Researcher: The surface this binder covers is a greasy patch with charged residues around its rim. The target is the prolyl-tRNA synthetase associated domain-containing protein from Alphaproteobacteria, and the binder is a nanobody. Both chains are numbered straight through from the first residue shown, not by an antibody scheme.
Target sequence: MSEEALRAAFADHGLAWNVLEHPAVFTVEESAAIHDALPGAHTKNLFLKDAGGAFWLVTVDHARRVDLKALAVAIGARKLSFGKAGDMERLLGVTPGSVTPLAAINDREGRVRVVLDAGLAEAARVNVHPLRNTATVGLPGRALLGLLADWGHEPLVATIPERAFAPPGAGAEQDAKFVPDTGGKSD
Starting nanobody: DVQLVESGGGLVQAGGSLGLSCAASGTDSDPLRMGWYRQAPGKQREMVATSIYDGSTNYADSAKGRFTISRDNAKNTVYLQMNSLKPEDTAVYYCNYIGYSEDVDAQQYWGQGTQVTVSS

The two are predicted to dock like this:
Amino acid sequence: MSEEALRAAFADHGLAWNVLEHPAVFTVEESAAIHDALPGAHTKNLFLKDAGGAFWLVTVDHARRVDLKALAVAIGARKLSFGKAGDMERLLGVTPGSVTPLAAINDREGRVRVVLDAGLAEAARVNVHPLRNTATVGLPGRALLGLLADWGHEPLVATIPERAFAPPGAGAEQDAKFVPDTGGKSD
Amino acid sequence: DVQLVESGGGLVQAGGSLGLSCAASGTDSDPLRMGWYRQAPGKQREMVATSIYDGSTNYADSAKGRFTISRDNAKNTVYLQMNSLKPEDTAVYYCNYIGYSEDVDAQQYWGQGTQVTVSS
């Protein structure tokens, strides 16, 4: 599905197409200007596979510190790992860095289980990629649920656990504290 | 933990060519972005070329037309082919990798650097 199809779906739901165009972003520094320019919740979007072969698309607040083991328990998944880019492209039509809950428009067979953090479902504005890492669009969390339902998904709305801080180790792990992928801001 | 192993640096005459490679290991996730940066003595580290998964590339003006970045996603490896080298290309070249840590946070990783020296 193209951005045109996504824009049409927004219109069908009475949603404004309030898109911010920006360069592709991958670091905290790159994303900070987008966060400053757009109100609302910014997101982190994960394409995951579990040990049972299920695929998951999980959306949480960008600052949420996620532990895959705790996430698996919270959503009823078997042991989680990152989904591969080949499966992501085939199932969702996006690539690493452009993952978004809106990519469910491309999952015509319902192969991917969609999860939205409860806080985002209640948010007045949630910022997500419109299928590319060079733009960000906002919509109410409840409207996002409505779009997902129209596309044949019944997303799981769950409280996603936050990982507690680990004791300091060494090296690169120290740097991770600053660098949620805004992803798209998503971001 | 992501580990980056660079190779291909060395000494070359002006007008010559070198190919750099960087292999990433220690992660099961695909990279968000890979690239090459360089740092000449007394200068700040600067972007040379980056590549994202969809094949899109970005080049510094100083590299356009002379350098080509490419990726082998199966080997988790990025390459930089450098042609028509000039003395001002002399620098330590660093592999850059952006990807998810074990804690599901995007992190930036750097290689140890490989020296490229272009003699006149």
What holds them together at the outset?

Modeller: CDR3 supplies the core: binder V104 sits among target L46, V66, L68 and F82. Binder D103 and D105 form salt bridges with target R163 and K44. In CDR1, binder R33 pairs with target E30, and in CDR2 binder Y53 lies against target A85, T95 and P96. Every structure and every outcome here is calculated; no binding has been measured.

Researcher: Step 1 is D28→T/S29→K/D30→E/A106→M. Binder D28 makes a backbone H-bond to target K84, S29 touches target F82, D30's side chain H-bonds to the backbone of target A85, and A106 shares a backbone-backbone H-bond with target V179. Does the group help?

Modeller: It underperforms badly in silico, so the template stays as it is. The model finds no reliable placement for the complex, which leaves no new contacts to read. One possible factor is lysine's size where a small serine meets target F82, but four mutations arrive together and none can be singled out.

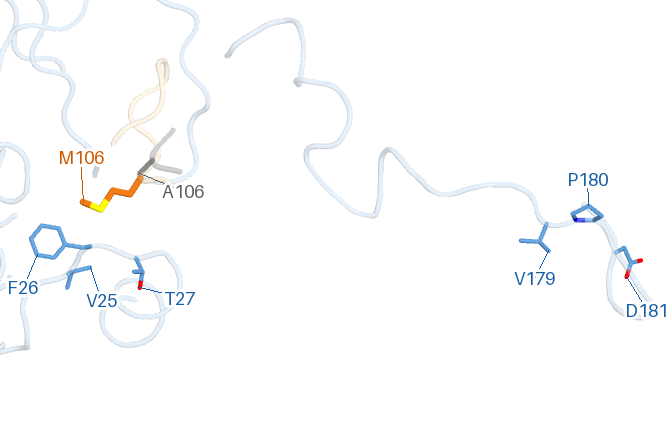
Close-up of A106→M in the binder, old side chain gray and new one orange, with target F26, T27 and V179 among the residues in blue. Here and below, any dashes link polar atoms that lie close in one sampled model; some don't hold up in repeat predictions, and the text doesn't count them.

Researcher: Step 2 is a single mutation, Y100→W, in CDR3. The tyrosine rests on target F82. Is a larger aromatic useful there?

Modeller: Predicted binding is far weaker, and the template is unchanged. Again the complex has no dependable pose. Tryptophan is bulkier than tyrosine, and perhaps the loops around it, as they stand, cannot accommodate it.

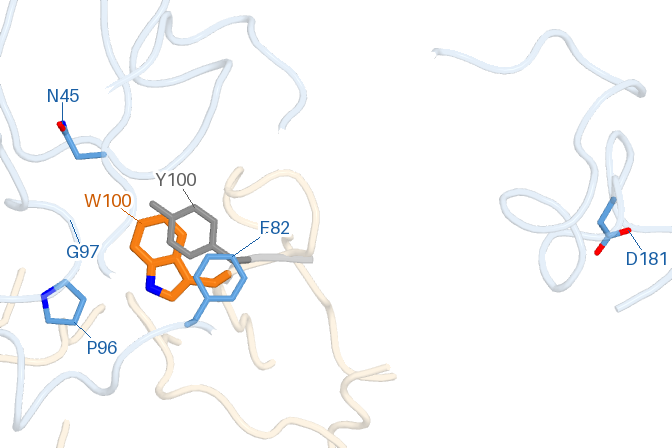
Close-up of binder Y100→W beside target N45, F82, P96 and G97.

Researcher: Step 3 combines I52→A/Y53→F/I98→V/Y100→H. Binder I52 and I98 both lie on target F26, Y53 covers target A85, T95 and P96, and Y100 touches target F82. What does the trimming do?

Modeller: This group outperforms the template in silico, and all four mutations carry forward. A52 still meets target F26, V98 reaches target F26 and T27, and H100 keeps target F82. F53 holds target A85 and P96 but lets go of T95, which binder D54 now touches. Less bulk may let the loops settle better as the pose shifts, though the credit belongs to the group.

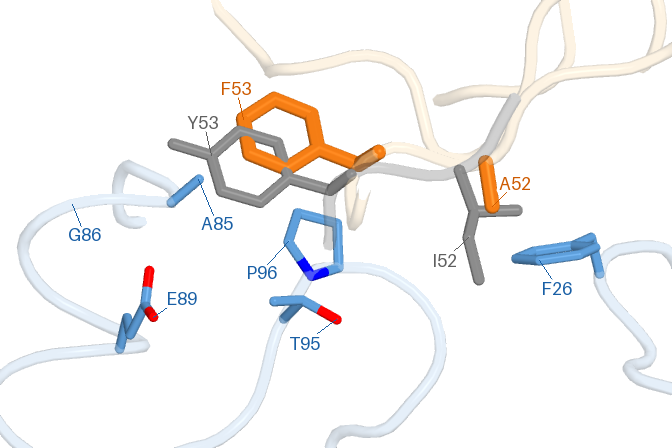
Close-up of binder I52→A and Y53→F near target F26, A85, T95 and P96.

Researcher: Step 4 returns to position 100 with H100→W. In the current template the histidine touches only target F82. Does tryptophan fare differently on this background?

Modeller: It does: predicted binding is stronger, and W100 joins the template. The new side chain spans target K44, L46 and F82. Binder E102 and V104 gain backbone H-bonds to target R163 and K44, while Q108 loses target T27. A broad aromatic surface probably suits this greasy spot. The step 2 design differs from this one only at positions 52, 53 and 98, so the value of W100 appears to depend on those neighbours.

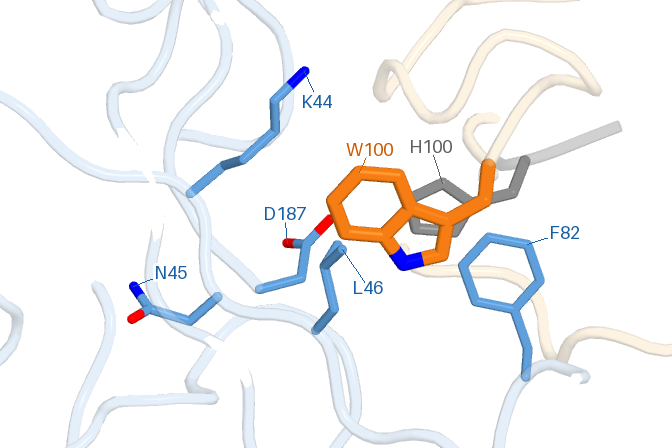
Close-up of binder H100→W with target K44, L46 and F82.

Researcher: Step 5 is L32→F in CDR1. The leucine currently lies against target P96. Is an aromatic ring better?

Modeller: The phenylalanine outperforms the leucine in silico and is kept. F32 touches target F26, P96 and G97, and binder F53 regains target T95, although E102 loses its backbone H-bond to R163. The likely reason is that a larger, flat, nonpolar ring covers more of this hydrophobic edge.

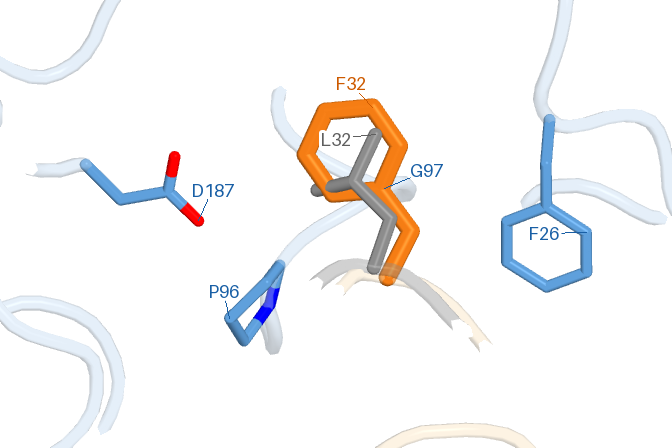
Close-up of binder L32→F facing target F26, P96 and G97.

Researcher: Step 6 brings T27→I/D28→E/S101→M/D105→S. Binder T27 has no lasting contact with the target, D28 makes its backbone H-bond to target K84, S101 only grazes target F82, and D105 forms a salt bridge with target K44. Can the interface take all four?

Modeller: Apparently not. The group falls far short of the template in silico, the complex has no trustworthy pose, and nothing is carried forward. Serine has no charge to offer target K44, which may contribute, but the other three mutations could matter as much.

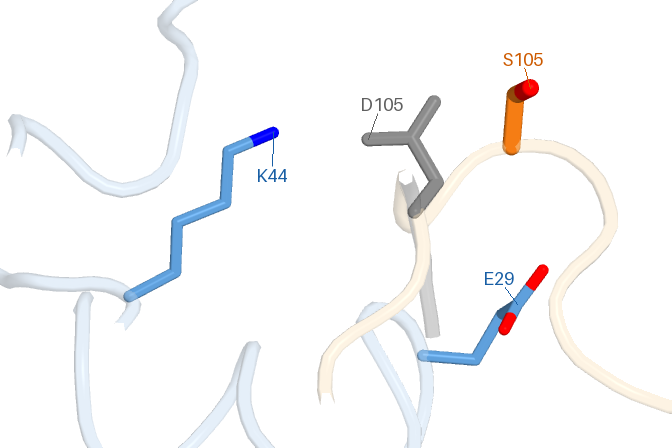
Close-up of binder D105→S near target E29 and K44, with the variant laid onto the earlier design's pose.

Researcher: Step 7 is F53→W/D105→E/Q108→E. Binder F53 covers target A85, T95 and P96, D105 pairs with target K44, and Q108 brushes target T27. What happens?

Modeller: Predicted binding drops sharply, and the template stands. This time there is a pose to inspect. W53 keeps only target T95, E105 touches K44 without the salt bridge, and E108 sits against target T27. The lost contacts fit the weaker prediction, but they don't show which mutation is responsible.

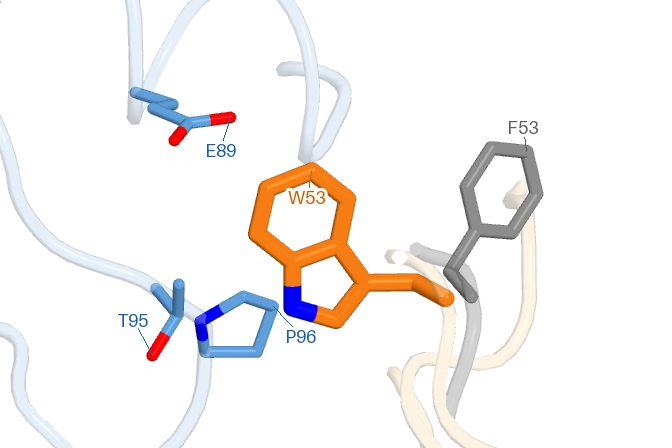
Close-up of binder F53→W near target E89, T95 and P96, with the old binder laid onto the new pose.

Researcher: Step 8 takes one of those alone: D105→E. The aspartate's partner is target K44. Does the longer acid matter by itself?

Modeller: Hardly: the prediction is level with the template, which keeps D105. E105 bridges to both target K44 and R163, and binder D103 gains a backbone H-bond to R163. However, the glutamate also comes close to target D181, and that like charge may offset the gain. On this evidence D105→E alone doesn't account for the drop in step 7.

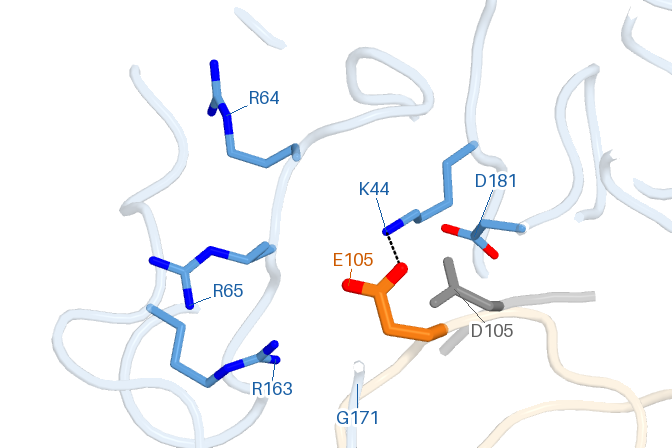
Close-up of binder D105→E among target K44, R163 and D181.

Researcher: Step 9 is R33→K/F53→V/A106→W. Binder R33 touches target F26 and pairs with target E30, F53 covers target A85, T95 and P96, and A106 lies loosely near target F26, T27 and V28. Good trade or bad?

Modeller: In silico the group underperforms by a wide margin. No mutation is retained, and the pose is too uncertain to describe. Valine lacks the aromatic ring that covered the target at position 53, and that could be part of it; the separate effects remain unknown.

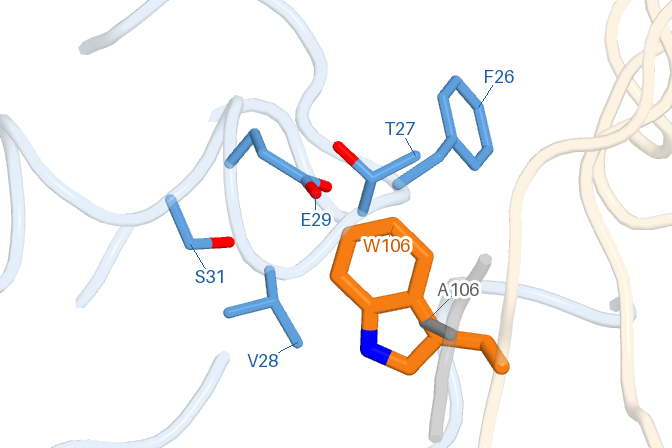
Close-up of binder A106→W near target F26, T27 and V28, with the variant laid onto the earlier design's pose.

Researcher: Step 10 is S29→R, alone. The serine in CDR1 sits on target F82. Does a long, charged side chain find more to hold?

Modeller: No. Predicted binding is much weaker, and S29 remains in the template. R29 still touches target F82 in a shifted pose but gains no listed partner. Its size is a plausible problem in a place that serine fills modestly.

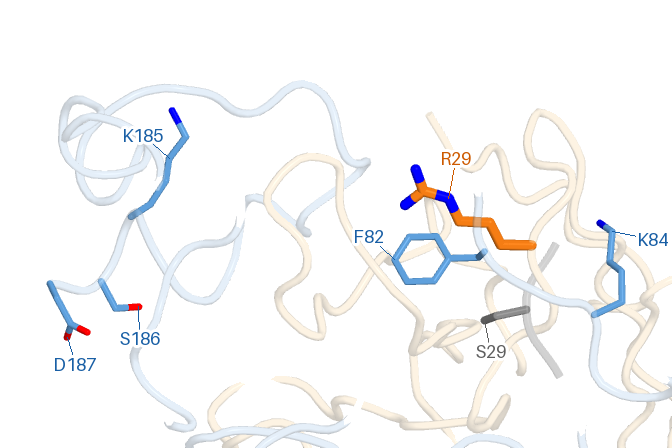
Close-up of binder S29→R with target F82, K84 and D187.

Researcher: Step 11 is D28→G. The aspartate's recorded contact is a backbone H-bond to target K84, not one from its side chain. Could glycine, then, do the same job?

Modeller: Glycine underperforms in silico, plainly though not drastically, and D28 stays. G28 loses the H-bond and just reaches target F82. Elsewhere, binder D54 leaves target T95, V104 loses its backbone H-bond to K44, and D105 swaps K44 for R163. Glycine is the most flexible residue, so a looser loop is a reasonable guess.

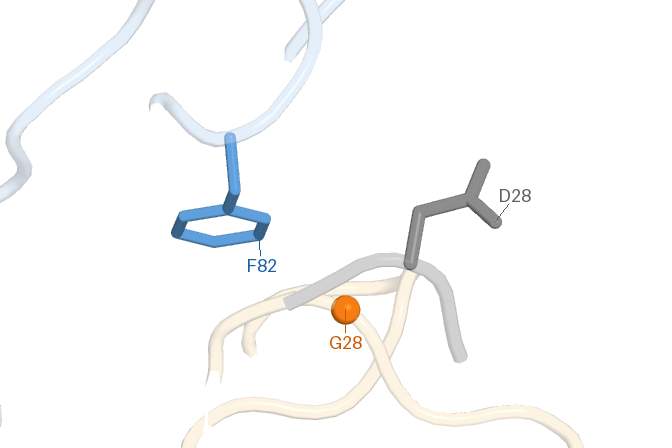
Close-up of binder D28→G near target F82, with the old binder laid onto the new pose.

Researcher: Step 12 is S29→W. The same serine touches target F82, and this replacement is aromatic rather than charged. Does that change the answer?

Modeller: The tryptophan is also far weaker by prediction, so the template does not move. W29 keeps its contact with target F82 as the pose shifts, and the contacts alone don't explain so large a loss. Excess bulk would fit both this result and the arginine's.

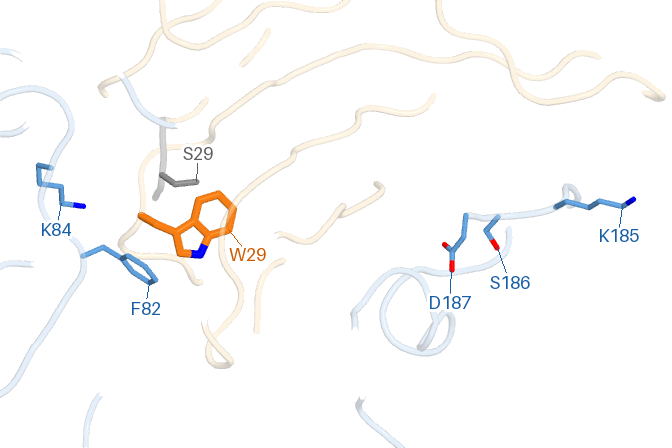
Close-up of binder S29→W with target F82, K84 and D187.

Researcher: Step 13 groups F32→L/R33→K/F53→Y/V104→Y. Binder F32 touches target F26, P96 and G97; R33 touches F26 and pairs with E30; F53 covers A85, T95 and P96; V104 fills the space between L46, V66, L68 and F82 and makes a backbone H-bond to K44. What survives?

Modeller: Some contacts do, yet the group is far behind the template in silico and is dropped. K33 retains both of its partners, and Y104 keeps the backbone H-bond. But L32 loses target G97, Y53 loses T95, and Y104 loses L46 and V66. Tyrosine is larger and more polar than valine, a probable mismatch in the greasy core, though the blame may be shared.

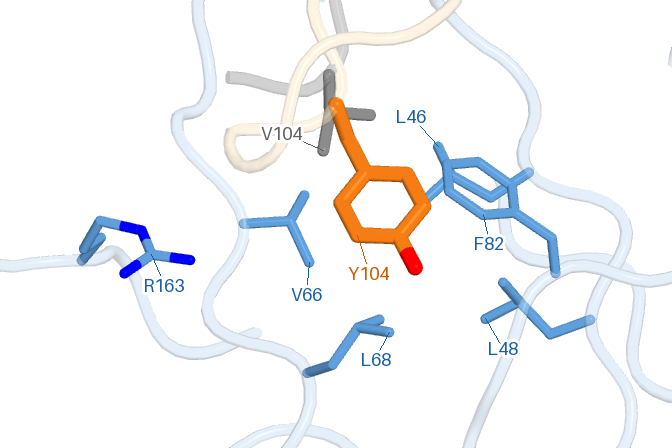
Close-up of binder V104→Y among target L46, V66, L68 and F82.

Researcher: Step 14 is F53→W/A106→I/Q107→K. Binder F53 covers target A85, T95 and P96, A106 lies loosely by F26, T27 and V28, and Q107 has no lasting contact. Does tryptophan at 53 behave as it does in step 7?

Modeller: Not in this company. The group outperforms the template in silico, and all three mutations carry forward. W53 keeps target A85, T95 and P96 and adds an H-bond to target E89, while binder D103 gains a backbone H-bond to R163. I106 and K107 bring no new contacts. Tryptophan can pair a broad ring with an H-bond, which suits this site, but its share of the gain is not separated from the others'.

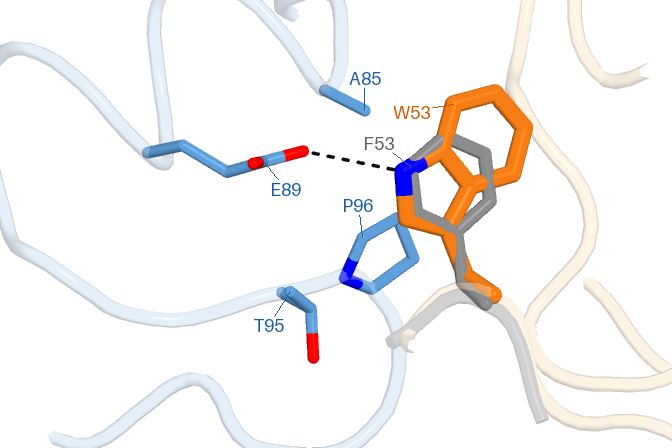
Close-up of binder F53→W with target A85, E89, T95 and P96.

Researcher: Step 15 is P31→A/W100→G/E102→S/I106→L. Binder P31 skims target P96, W100 spans target K44, L46 and F82, E102 has no lasting contact, and I106 stays loosely by F26, T27 and V28. Is anything gained?

Modeller: Nothing that shows. Predicted binding is far weaker, the pose is unreliable, and the template is kept. Glycine removes the whole aromatic surface at position 100, a likely contributor within a group of four.

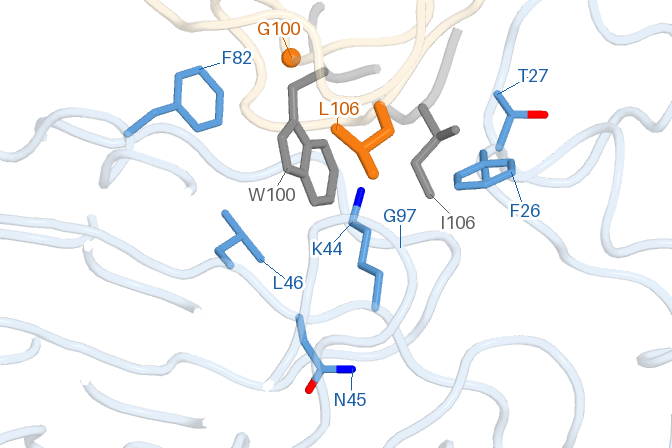
Close-up of binder W100→G and I106→L near target F26, K44, L46 and F82.

Researcher: Step 16 is S29→L. Serine touches target F82, and leucine is greasy, uncharged and smaller than tryptophan. Is that a better match?

Modeller: Leucine, too, underperforms heavily in silico, and S29 holds its place. The model offers no dependable pose. Leucine is still larger than serine, so limited room remains the simplest inference.

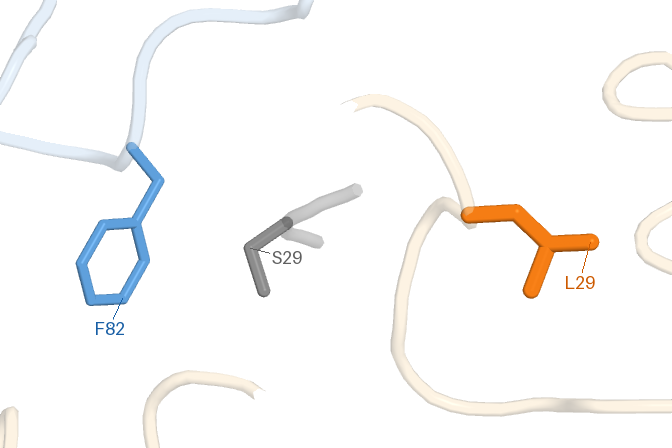
Close-up of binder S29→L beside target F82, with the variant laid onto the earlier design's pose.

Researcher: Step 17 is D28→F/F32→H/D54→F/V104→P. Binder D28 makes a backbone H-bond to target K84, F32 touches F26, P96 and G97, D54 touches T95, and V104 sits in the greasy core with a backbone H-bond to K44. How does this one rank?

Modeller: Far below the template in silico, with no reliable pose, so none of it is adopted. All four mutations replace residues that touch the target, which may be reason enough; the group can't say which matters most.

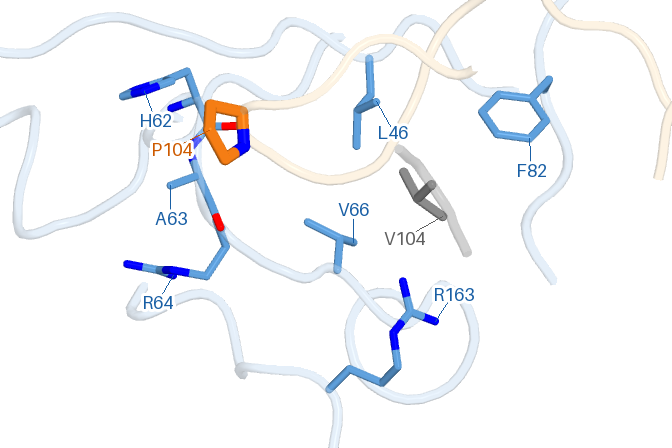
Close-up of binder V104→P near target L46, V66 and F82, with the variant laid onto the earlier design's pose.

Researcher: Which design stands at the end?

Modeller: The one from step 14. It carries L32→F/I52→A/Y53→W/I98→V/Y100→W/A106→I/Q107→K relative to the start, and its predicted binding is far stronger.
Best design: DVQLVESGGGLVQAGGSLGLSCAASGTDSDPFRMGWYRQAPGKQREMVATSAWDGSTNYADSAKGRFTISRDNAKNTVYLQMNSLKPEDTAVYYCNYVGWSEDVDIKQYWGQGTQVTVSS

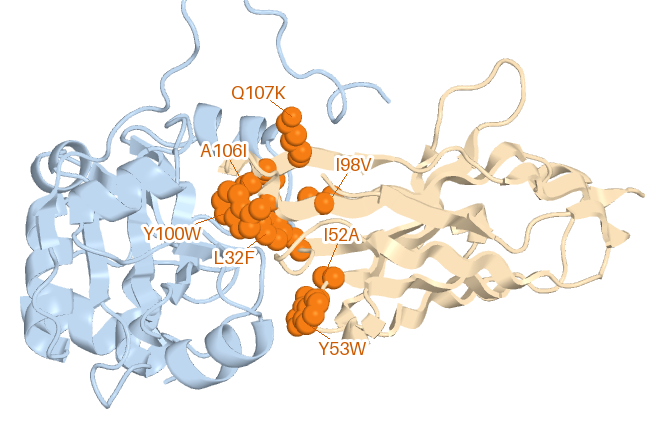
The whole complex, target pale blue and binder pale orange, with the side chains that differ from the start as orange spheres.

Researcher: What does this target want from a binder?

Modeller: The predictions favor a greasy centre with well-placed charge around it. At binder 104, valine suits target L46, V66, L68 and F82; tyrosine and proline appear only in groups that fail. At 100, tryptophan is favored over histidine, but only with the slimmer A52, F53 and V98 nearby. At 32, phenylalanine beats leucine on target F26, P96 and G97.

Researcher: And the positions around that centre?

Modeller: Position 53 favors an aromatic, with tryptophan in the best design, although its effect is never tested alone. Position 105 wants an acid for target K44: aspartate and glutamate come out level. R33 is worth keeping for target E30, since lysine appears only in failing groups, even though it can hold the same contacts. D28 is also best kept: glycine alone is worse, and threonine, glutamate and phenylalanine all sit in groups that fail.

Researcher: What should be avoided?

Modeller: Above all, bulk at position 29. Arginine, tryptophan and leucine each fail there alone, and lysine fails within a group, so serine is the predicted choice. It is also unwise to judge a side chain apart from its neighbours: tryptophan at 100 and at 53 each appears in both a losing and a winning design.